# Reading a minibinder interface on a Paenibacillus phage protein

The target is a phage protein from an unclassified Paenibacillus, possibly just one domain of it. The site in question spans helices and loops and mixes hydrophobic with acidic side chains.

Target sequence: MELVEKNHLKINYPKGFYLVKQIIDELDPVDLLDMGAPEDEHDFLTADVLKILIDDRLEEVKQLLINAYSDYGFGVEKVVDEHKESFYKKIEDTTIKINSIYNAVKEEAILS

Starting minibinder, 75 residues: QNRRRRYLKYFSVKVGKYEYKFLLYEEDGEEKIRIKIINPDSTLLIVSKKGEWLDIDGNSITLPEEIKEIIKKLQ

Computed backbone of the complex, before any changes:
């Protein structure tokens, strides 16, 4: 996603962006925030998820999260076999949380 | 471009009761290292500034020789 589109989503869907951001920052892919990255480090991923929700493509969220780790350079292929189940469970749990805020995101998108 | 970091390595090393998490990344054409020190009671993030390892409050942190050797190999 380009910077202009990310900024557009953040400005025009601020409630949706905030709700998704709370979930994505909790996942904290590659522990980047935990290791001291800026608070907006995951904002492009947050915007990607938000776009998927606005576009009614909820089924793509899980794969988007998996791909995000690869985009950061630390995808599932670098996860040792004994930790792969935990990796996918974390993704699944995050997908469930995103599903739980979907209606609120769509409500904002309809009104805007 | 200038707003994104390129992440190079992320790993942990255990020395005694402490765990040292390393993040090696590139920012503005420079390779940088962040280290998080984890013990049973607390965690501490340290960064390098002018050859010193400092916590978020600016206090100097002494590292074990094994950790110093790892830092040398990363640089």
């Amino acid at each position: 996603m380009e910077l202009v589109e990310k900024n557009h989503l953040k400005i025009n869907y601020p409630k949706g962006f905030y709700l998704v951001k709370q979930i994505i920052d909790e996942l904290d892919p590659v522990d980047l925030l935990d290791m001291g990255a800026p608070e907006d480090e995951h904002d492009f991923l947050t915007a990607d998820v938000l776009k998927i929700l606005i576009d009614d493509r909820l089924e793509e969220v899980k794969q988007l999260l998996i791909n995000a780790y690869s985009d950061y350079g630390f995808g599932v292929e670098k996860v040792v076999d004994e930790h792969k189940e935990s990796f996918y469970k974390k993704i699944e749990d995050t997908t469930i949380k995103i599903n739980s805020i979907y209606n609120a995101v769509k409500e904002e998108a309809i009104l805007s | 471009q200038n707003r994104r970091r390129r992440y190079l390595k992320y790993f942990s090393v255990k020395v005694g009761k402490y765990e040292y998490k390393f993040l090696l990344y590139e920012e503005d054409g420079e390779e940088k290292i962040r280290i998080k020190i984890i013990n049973p009671d607390s965690t501490l993030l340290i960064v390098s500034k002018k050859g010193e390892w400092l916590d978020i409050d600016g206090n100097s942190i002494t590292l074990p020789e094994e950790i110093k050797e790892i830092i040398k190999k990363l640089q």

Every structure and effect here comes from a computer prediction, and none is measured. Each mutant is built on the running best and compared with it. Target residues are always labelled as such; all others belong to the binder.

## The strands and the N-terminal loop

The first mutant is K9E+V47T, in strands 1 and 4. The starting design has no reliable placement on the target, so neither old residue has contacts to describe. The mutant is predicted to bind better and becomes the running best. E9 grazes target F74, while T47 makes no lasting contact. Trading a positive charge for a negative one is no obvious gain against an acidic site, and the contacts don't explain it.

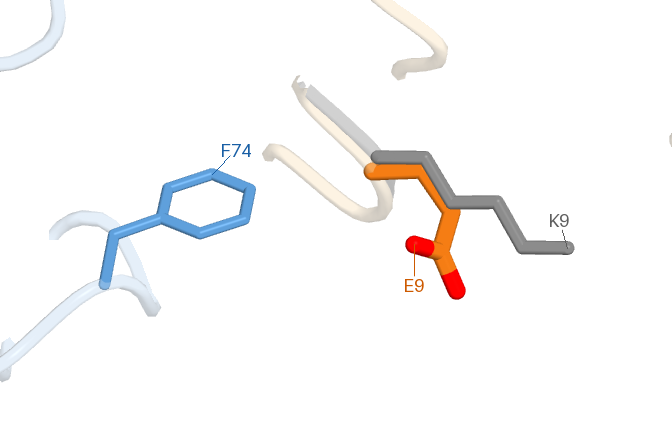
K9E beside target F74, with the old side chain in gray, the new one in orange and the target in blue. The close-ups each come from a single predicted structure, whose polar contacts are dashed; some don't hold up in repeat predictions, and the text doesn't count them.

R4F+L23F replaces a loop arginine that forms a salt bridge with target D40 and a strand 2 leucine resting on target L32 and M35. The calculation strongly disfavors it, and the binder no longer docks convincingly. The lost charge pair could be responsible, as could a ring too bulky for the leucine's space.

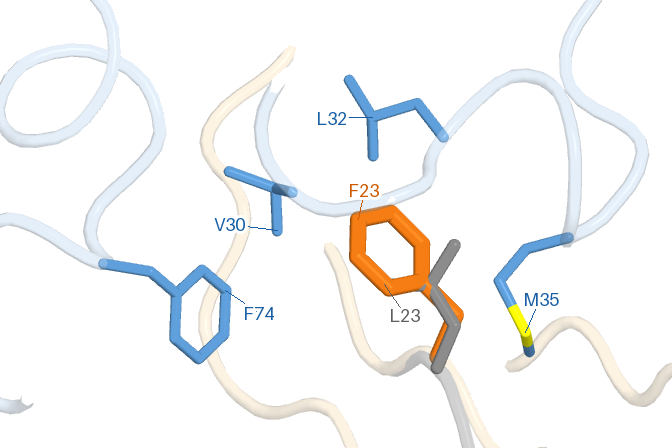
L23F with target V30, L32, M35 and F74.

In N2H+K21V, the old loop asparagine lies against target F44 and the old strand 2 lysine against target M35. Predicted binding is essentially unchanged, so neither mutation is kept. H2 leaves target F44, but V21 still meets target M35, plausibly standing in for the lysine's hydrocarbon stem. Elsewhere, K36 gains a salt bridge to target D31 and Y10 comes off target M35.

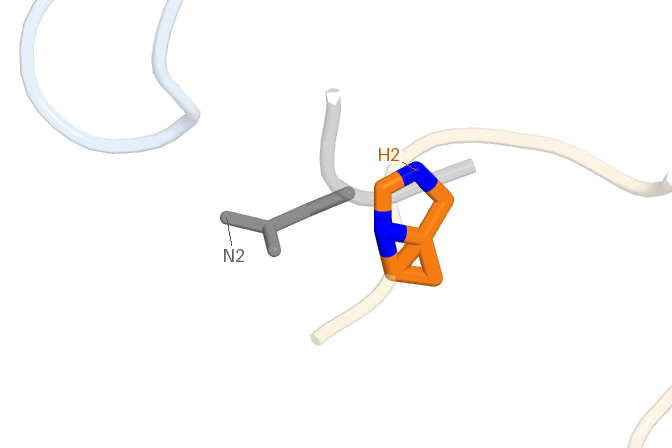
N2H, with the old binder overlaid on the new pose and no target residue near enough to draw.

L23H+K36I changes the leucine on target L32 and M35, along with a strand 3 lysine that lies across target D34 and M35 and pairs with the aspartate's charge. This mutant is predicted to bind far worse, with no dependable pose. Histidine is probably too polar for the leucine's spot, and isoleucine cannot form a salt bridge; either might be enough.

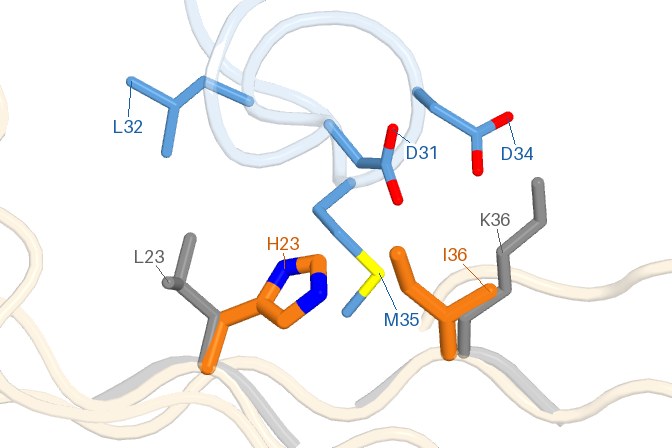
K36I and L23H placed on the earlier design's pose, with target D31, L32, D34 and M35.

N2L+R5L+E9Y alters two loop residues, N2 on target F44 and R5 on target P38, plus the glutamate that brushes target F74. It is heavily disfavored. No trustworthy complex remains to inspect, so the cost can't be assigned among these three shifts toward hydrophobic side chains.

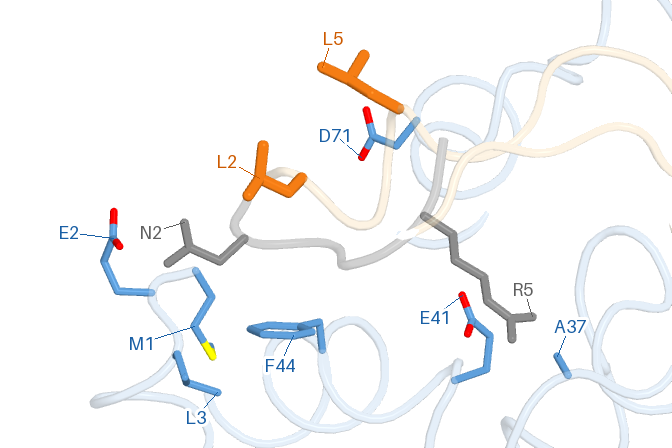
R5L and N2L on the earlier design's pose, with target M1, E2, L3, A37, E41, F44 and D71.

Q1Y+R4H stays within the loop, where Q1 skims target M1 and F44 and R4 pairs with target D40. Predicted binding is worse, and the placement becomes uncertain. Histidine is shorter than arginine and mostly neutral, so losing the salt bridge is a plausible cause, though Q1Y may contribute.

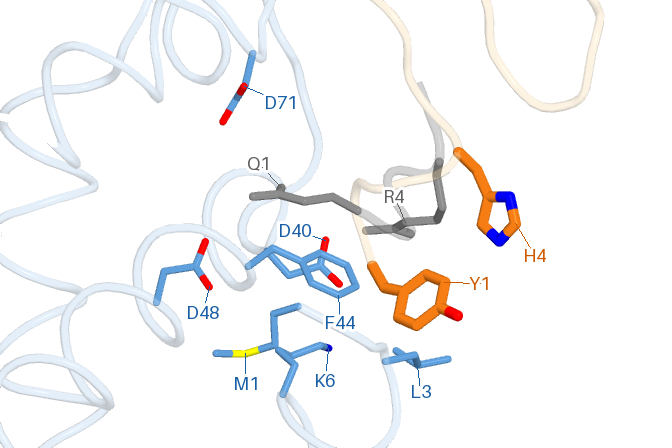
Q1Y and R4H on the earlier design's pose, with target M1, L3, K6, D40, F44, D48 and D71.

## Around the edges of the sheet's contact face

F22L+E31L+I46L spans strands 2, 3 and 4. Of the old residues, only F22 reaches the target, lightly touching its M35. The calculation favors this mutant, and all three mutations carry forward. L22 has the same faint contact and the other two still have none that persists, so any benefit may lie in how the binder's own sheet packs.

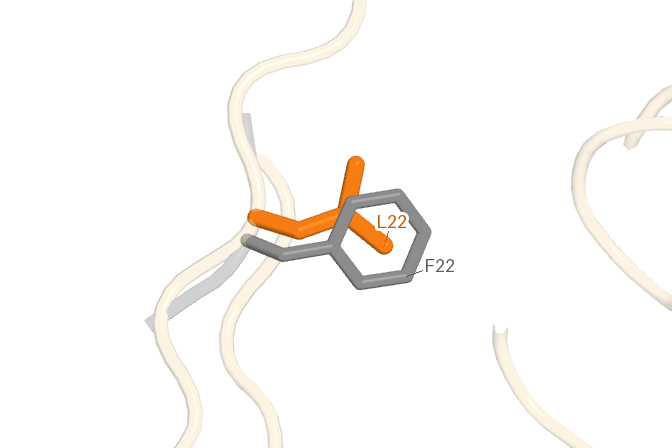
F22L, with no target residue close enough to show.

E9K+L22F+L31E restores three starting residues. Going in, E9 grazes target F74, L22 grazes target M35, and L31 has no stable partner on the target. The result is predicted to bind worse. Contacts at those positions stay the same, and R4 even regains its salt bridge to target D40, which the running best lacks. At least one of the three replaced residues therefore seems useful, for reasons the contacts don't reveal.

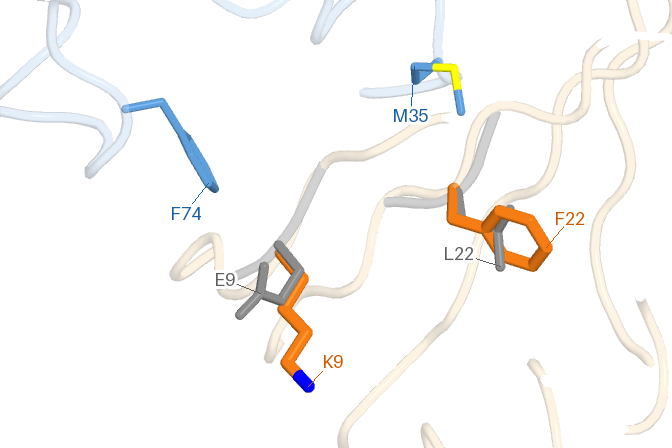
E9K and L22F with target M35 and F74.

R6E+L44P+S48Q changes strand 1, a loop and strand 4, all at positions without steady target contact. It is predicted to bind better and takes over as the running best. The new residues don't engage the target either, but N2 settles back onto target F44 and R34 loses a hydrogen bond to the backbone of target G36. An indirect effect, such as proline stiffening its loop, is possible.

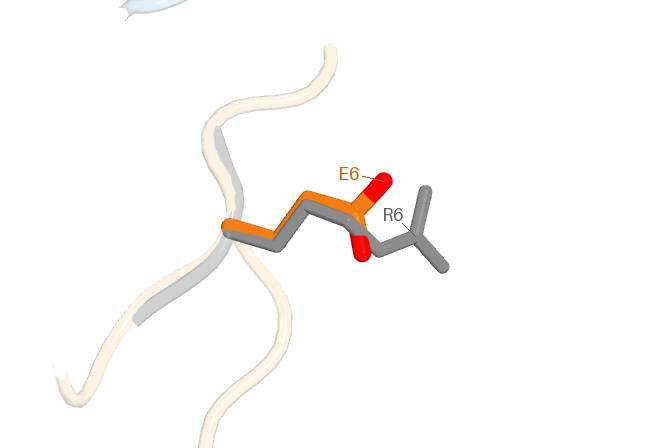
R6E, with no target residue within drawing range.

## Positions near target D71 and Y72, and behind the interface

Next is R3K+L8V+K36L. In the loop, R3 hydrogen bonds to the backbone of target D71 and leans on target Y72, while L8 in strand 1 just reaches target F74. K36 holds target D34 by both a salt bridge and a backbone hydrogen bond, and also touches target M35. The mutant is strongly disfavored and has no credible pose. As with K36I, a hydrophobic side chain cannot supply the lysine's polar bonds, a likely cost that neither mutant isolates.

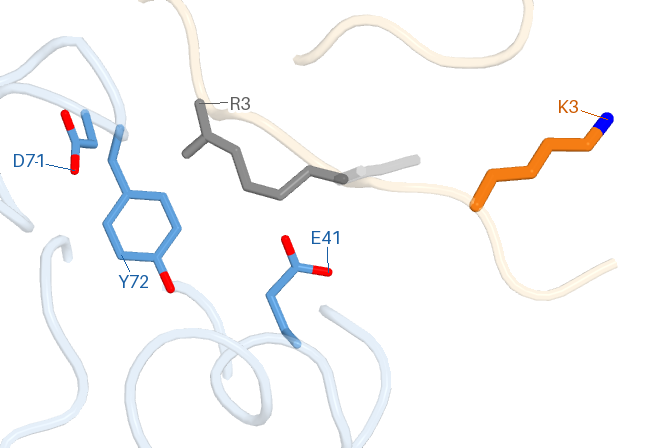
R3K on the earlier design's pose, with target E41, D71 and Y72.

Q1I+R3E+L22I replaces that same arginine, together with Q1, which brushes target D71, and L22, which brushes target M35. It is predicted to bind worse. E3 and I22 make no lasting contact, and I1 now occupies target D71 and Y72. N2 moves from target F44 to hydrogen bond with target E41, Y7 loses target Y72, and R34 settles on target M35. The loop seems to rearrange, perhaps because a glutamate is unwelcome near the target's acids.

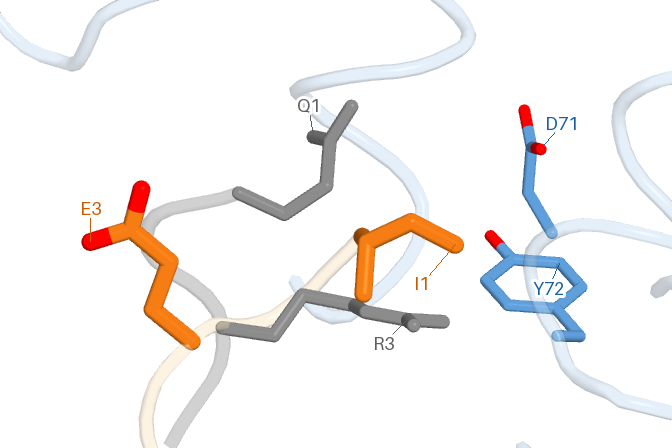
Q1I and R3E with target D71 and Y72, the old binder overlaid on the new pose.

Y25F+I71V trims a hydroxyl from strand 2 and a methyl from the binder's helix, neither residue being in regular contact with the target. The calculation favors the pair, and both are kept. F25 and V71 also stay off the target, so better internal packing is only a guess.

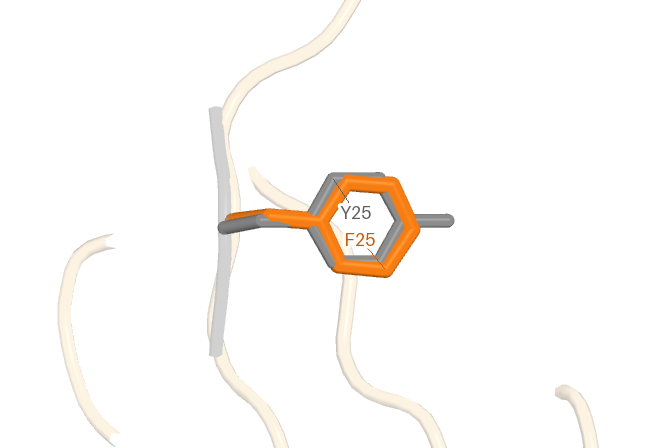
Y25F, with no target residue near enough to appear.

## Facing target V30 through E41

In R5Y+L22F+L54F, the old R5 skims target G36, A37, P38 and E41. L22 now has no consistent contact, and neither does L54 in strand 5. Predicted binding gets worse, even though Y5 rests on target P38, F22 grazes target M35, and R34 gains hydrogen bonds to the backbone of target M35 and G36. Added contacts don't account for a decline. Phenylalanine at 22 is again on the losing side of a comparison, though never as the sole difference.

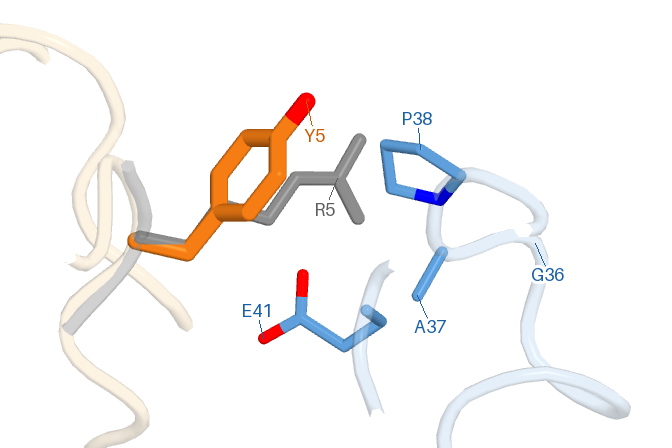
R5Y with target G36, A37, P38 and E41.

E9G+R34Q changes two glancing contacts, E9 with target F74 and R34, in strand 3, with target M35. The calculation disfavors it by a large margin. Contacts hardly shift: G9 still grazes target F74, and Q34 grazes target M35 and G36. Glycine may loosen strand 1, or removing the arginine may weaken attraction to the acidic surface.

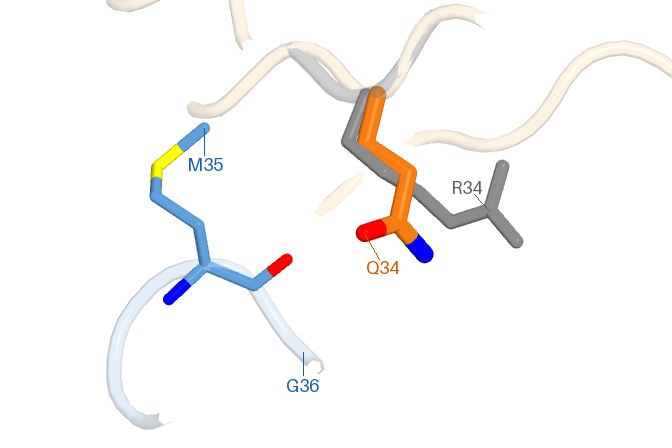
R34Q with target M35 and G36.

Y10R+I35M+L45M involves strands 1, 3 and 4. Y10 nestles among target V30, D31, M35 and F74 and hydrogen bonds to that aspartate. L45 sits against target M35, which I35 only brushes. This mutant is predicted to bind much worse, and its placement is unreliable. Arginine might pair with an acid, but it probably cannot fill a largely hydrophobic spot as the ring does. The methionines may add to the damage.

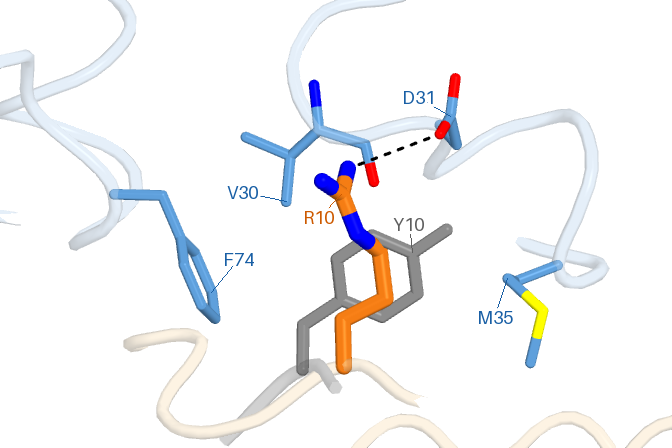
Y10R with target V30, D31, M35 and F74.

## The periphery

Y18D+D28E+T43D changes one residue in strand 2 and two in loops, none with a persistent target contact. It is favored and becomes the running best. The new side chains don't engage the target either, leaving it unexplained why extra negative charge would help here.

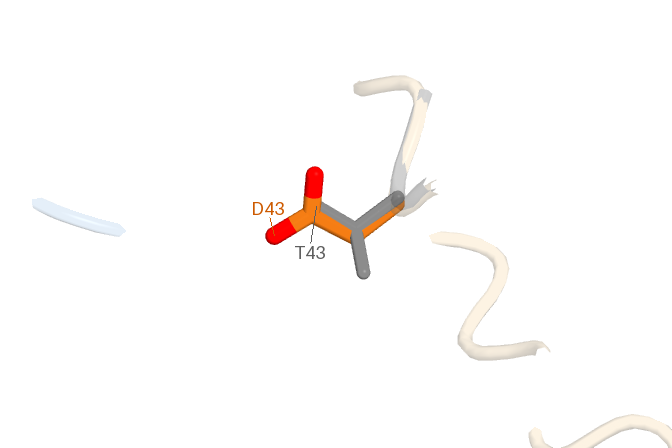
T43D, with no target residue close enough to draw.

Q1R+E19I changes the N-terminus and strand 2, where neither residue currently holds on to the target. The calculation rates it about level with the running best, which stays in place. R1 and I19 find no steady partners, consistent with positions that matter little to the interface.

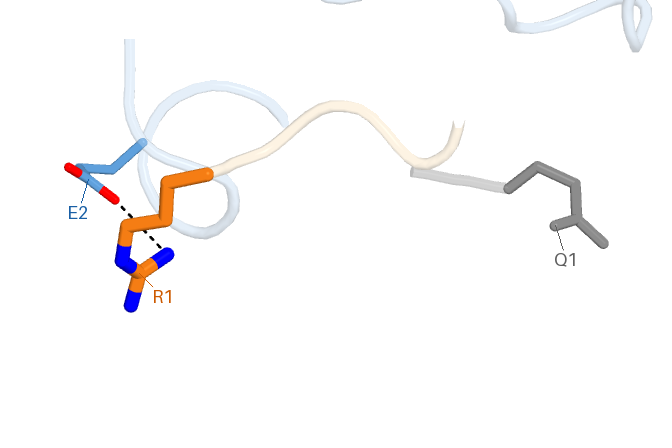
Q1R with target E2, the old binder overlaid on the new pose.

## Strand 1 across target F74

R5L+Y10I replaces the arginine that skims target G36, A37, P38 and E41 and the tyrosine on target V30, D31, M35 and F74. Predicted binding falls sharply. L5 grazes target P38 and E41, while I10 keeps target V30 and F74 but loses target M35 and D31, hydrogen bond included. New contacts from K21 to target D34 and from R34 to target G36 don't compensate. Isoleucine likely lacks the needed reach and hydroxyl, although R5L also appeared in an earlier strongly disfavored mutant.

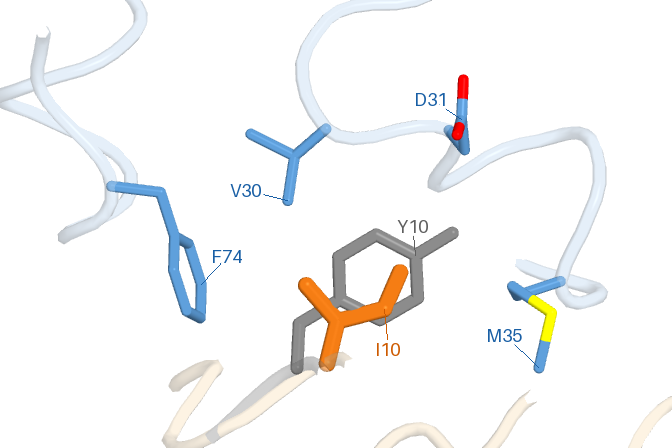
Y10I with target V30, D31, M35 and F74.

In Y7H+K21E, the old tyrosine lies against target L32, E41, Y72 and F74 and hydrogen bonds to the glutamate. K21 forms a salt bridge with target D31 and rests on target M35. The mutant is predicted to bind far worse and cannot be placed with confidence. Histidine offers less hydrophobic surface, and E21 would put an acid opposite an acid, so both are plausible causes.

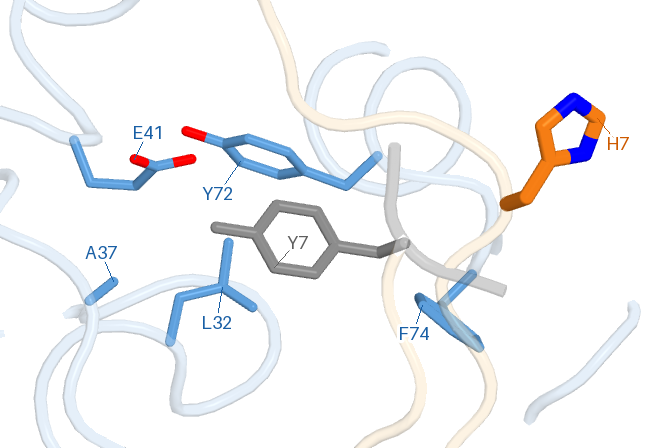
Y7H on the earlier design's pose, with target L32, A37, E41, Y72 and F74.

## The whole interface

The overall best is the design reached with Y18D+D28E+T43D. It also carries K9E+V47T, F22L+E31L+I46L, R6E+L44P+S48Q and Y25F+I71V. It is predicted to bind far better than the start, with a confidently modelled interface.

Final sequence: QNRRREYLEYFSVKVGKDEYKLLLFEEEGELKIRIKIINPDSDPLLTQKKGEWLDIDGNSITLPEEIKEIVKKLQ

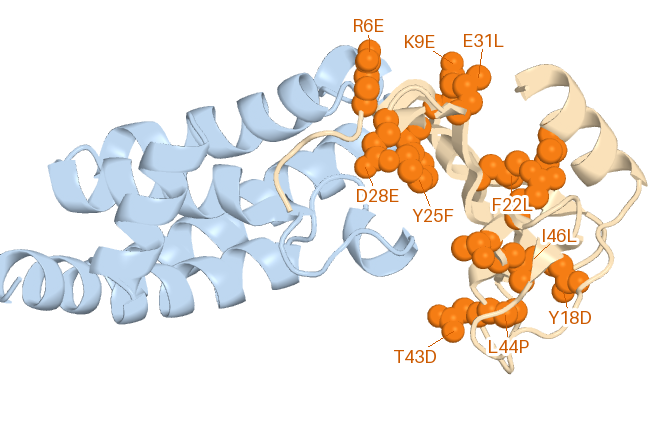
The final complex, with the target in pale blue, the binder in pale orange and side chains that differ from the start as orange spheres.

All the main contact residues were present from the start, and the gains came at positions with little or no target contact. Since mutations always came in groups, the preferences at single positions are inferences.

The predictions favor a sheet that covers the target's hydrophobic patch (V30, L32, M35, Y72 and F74) while bonding to the acids beside it. Tyrosines at binder positions 7 and 10 do both jobs, hydrogen bonding to target E41 and D31, respectively. Leucines at 23 and 45 supply aliphatic packing on target M35. Lysines at 21 and 36 flank that methionine and pair with target D31 and D34, although valine appears tolerated at 21. In the loop, N2 rests on target F44 but seems replaceable, while R3 covers target Y72.

The calculation disfavors mutants that replace either tyrosine, put a ring at 23, make 36 hydrophobic, or place an acid at 3 or 21. The same goes for those that give up R4, R5, E9, L22 or R34, despite their light or shifting contacts. What it favors is keeping the tyrosine, leucine and lysine face intact and varying the positions around and behind it.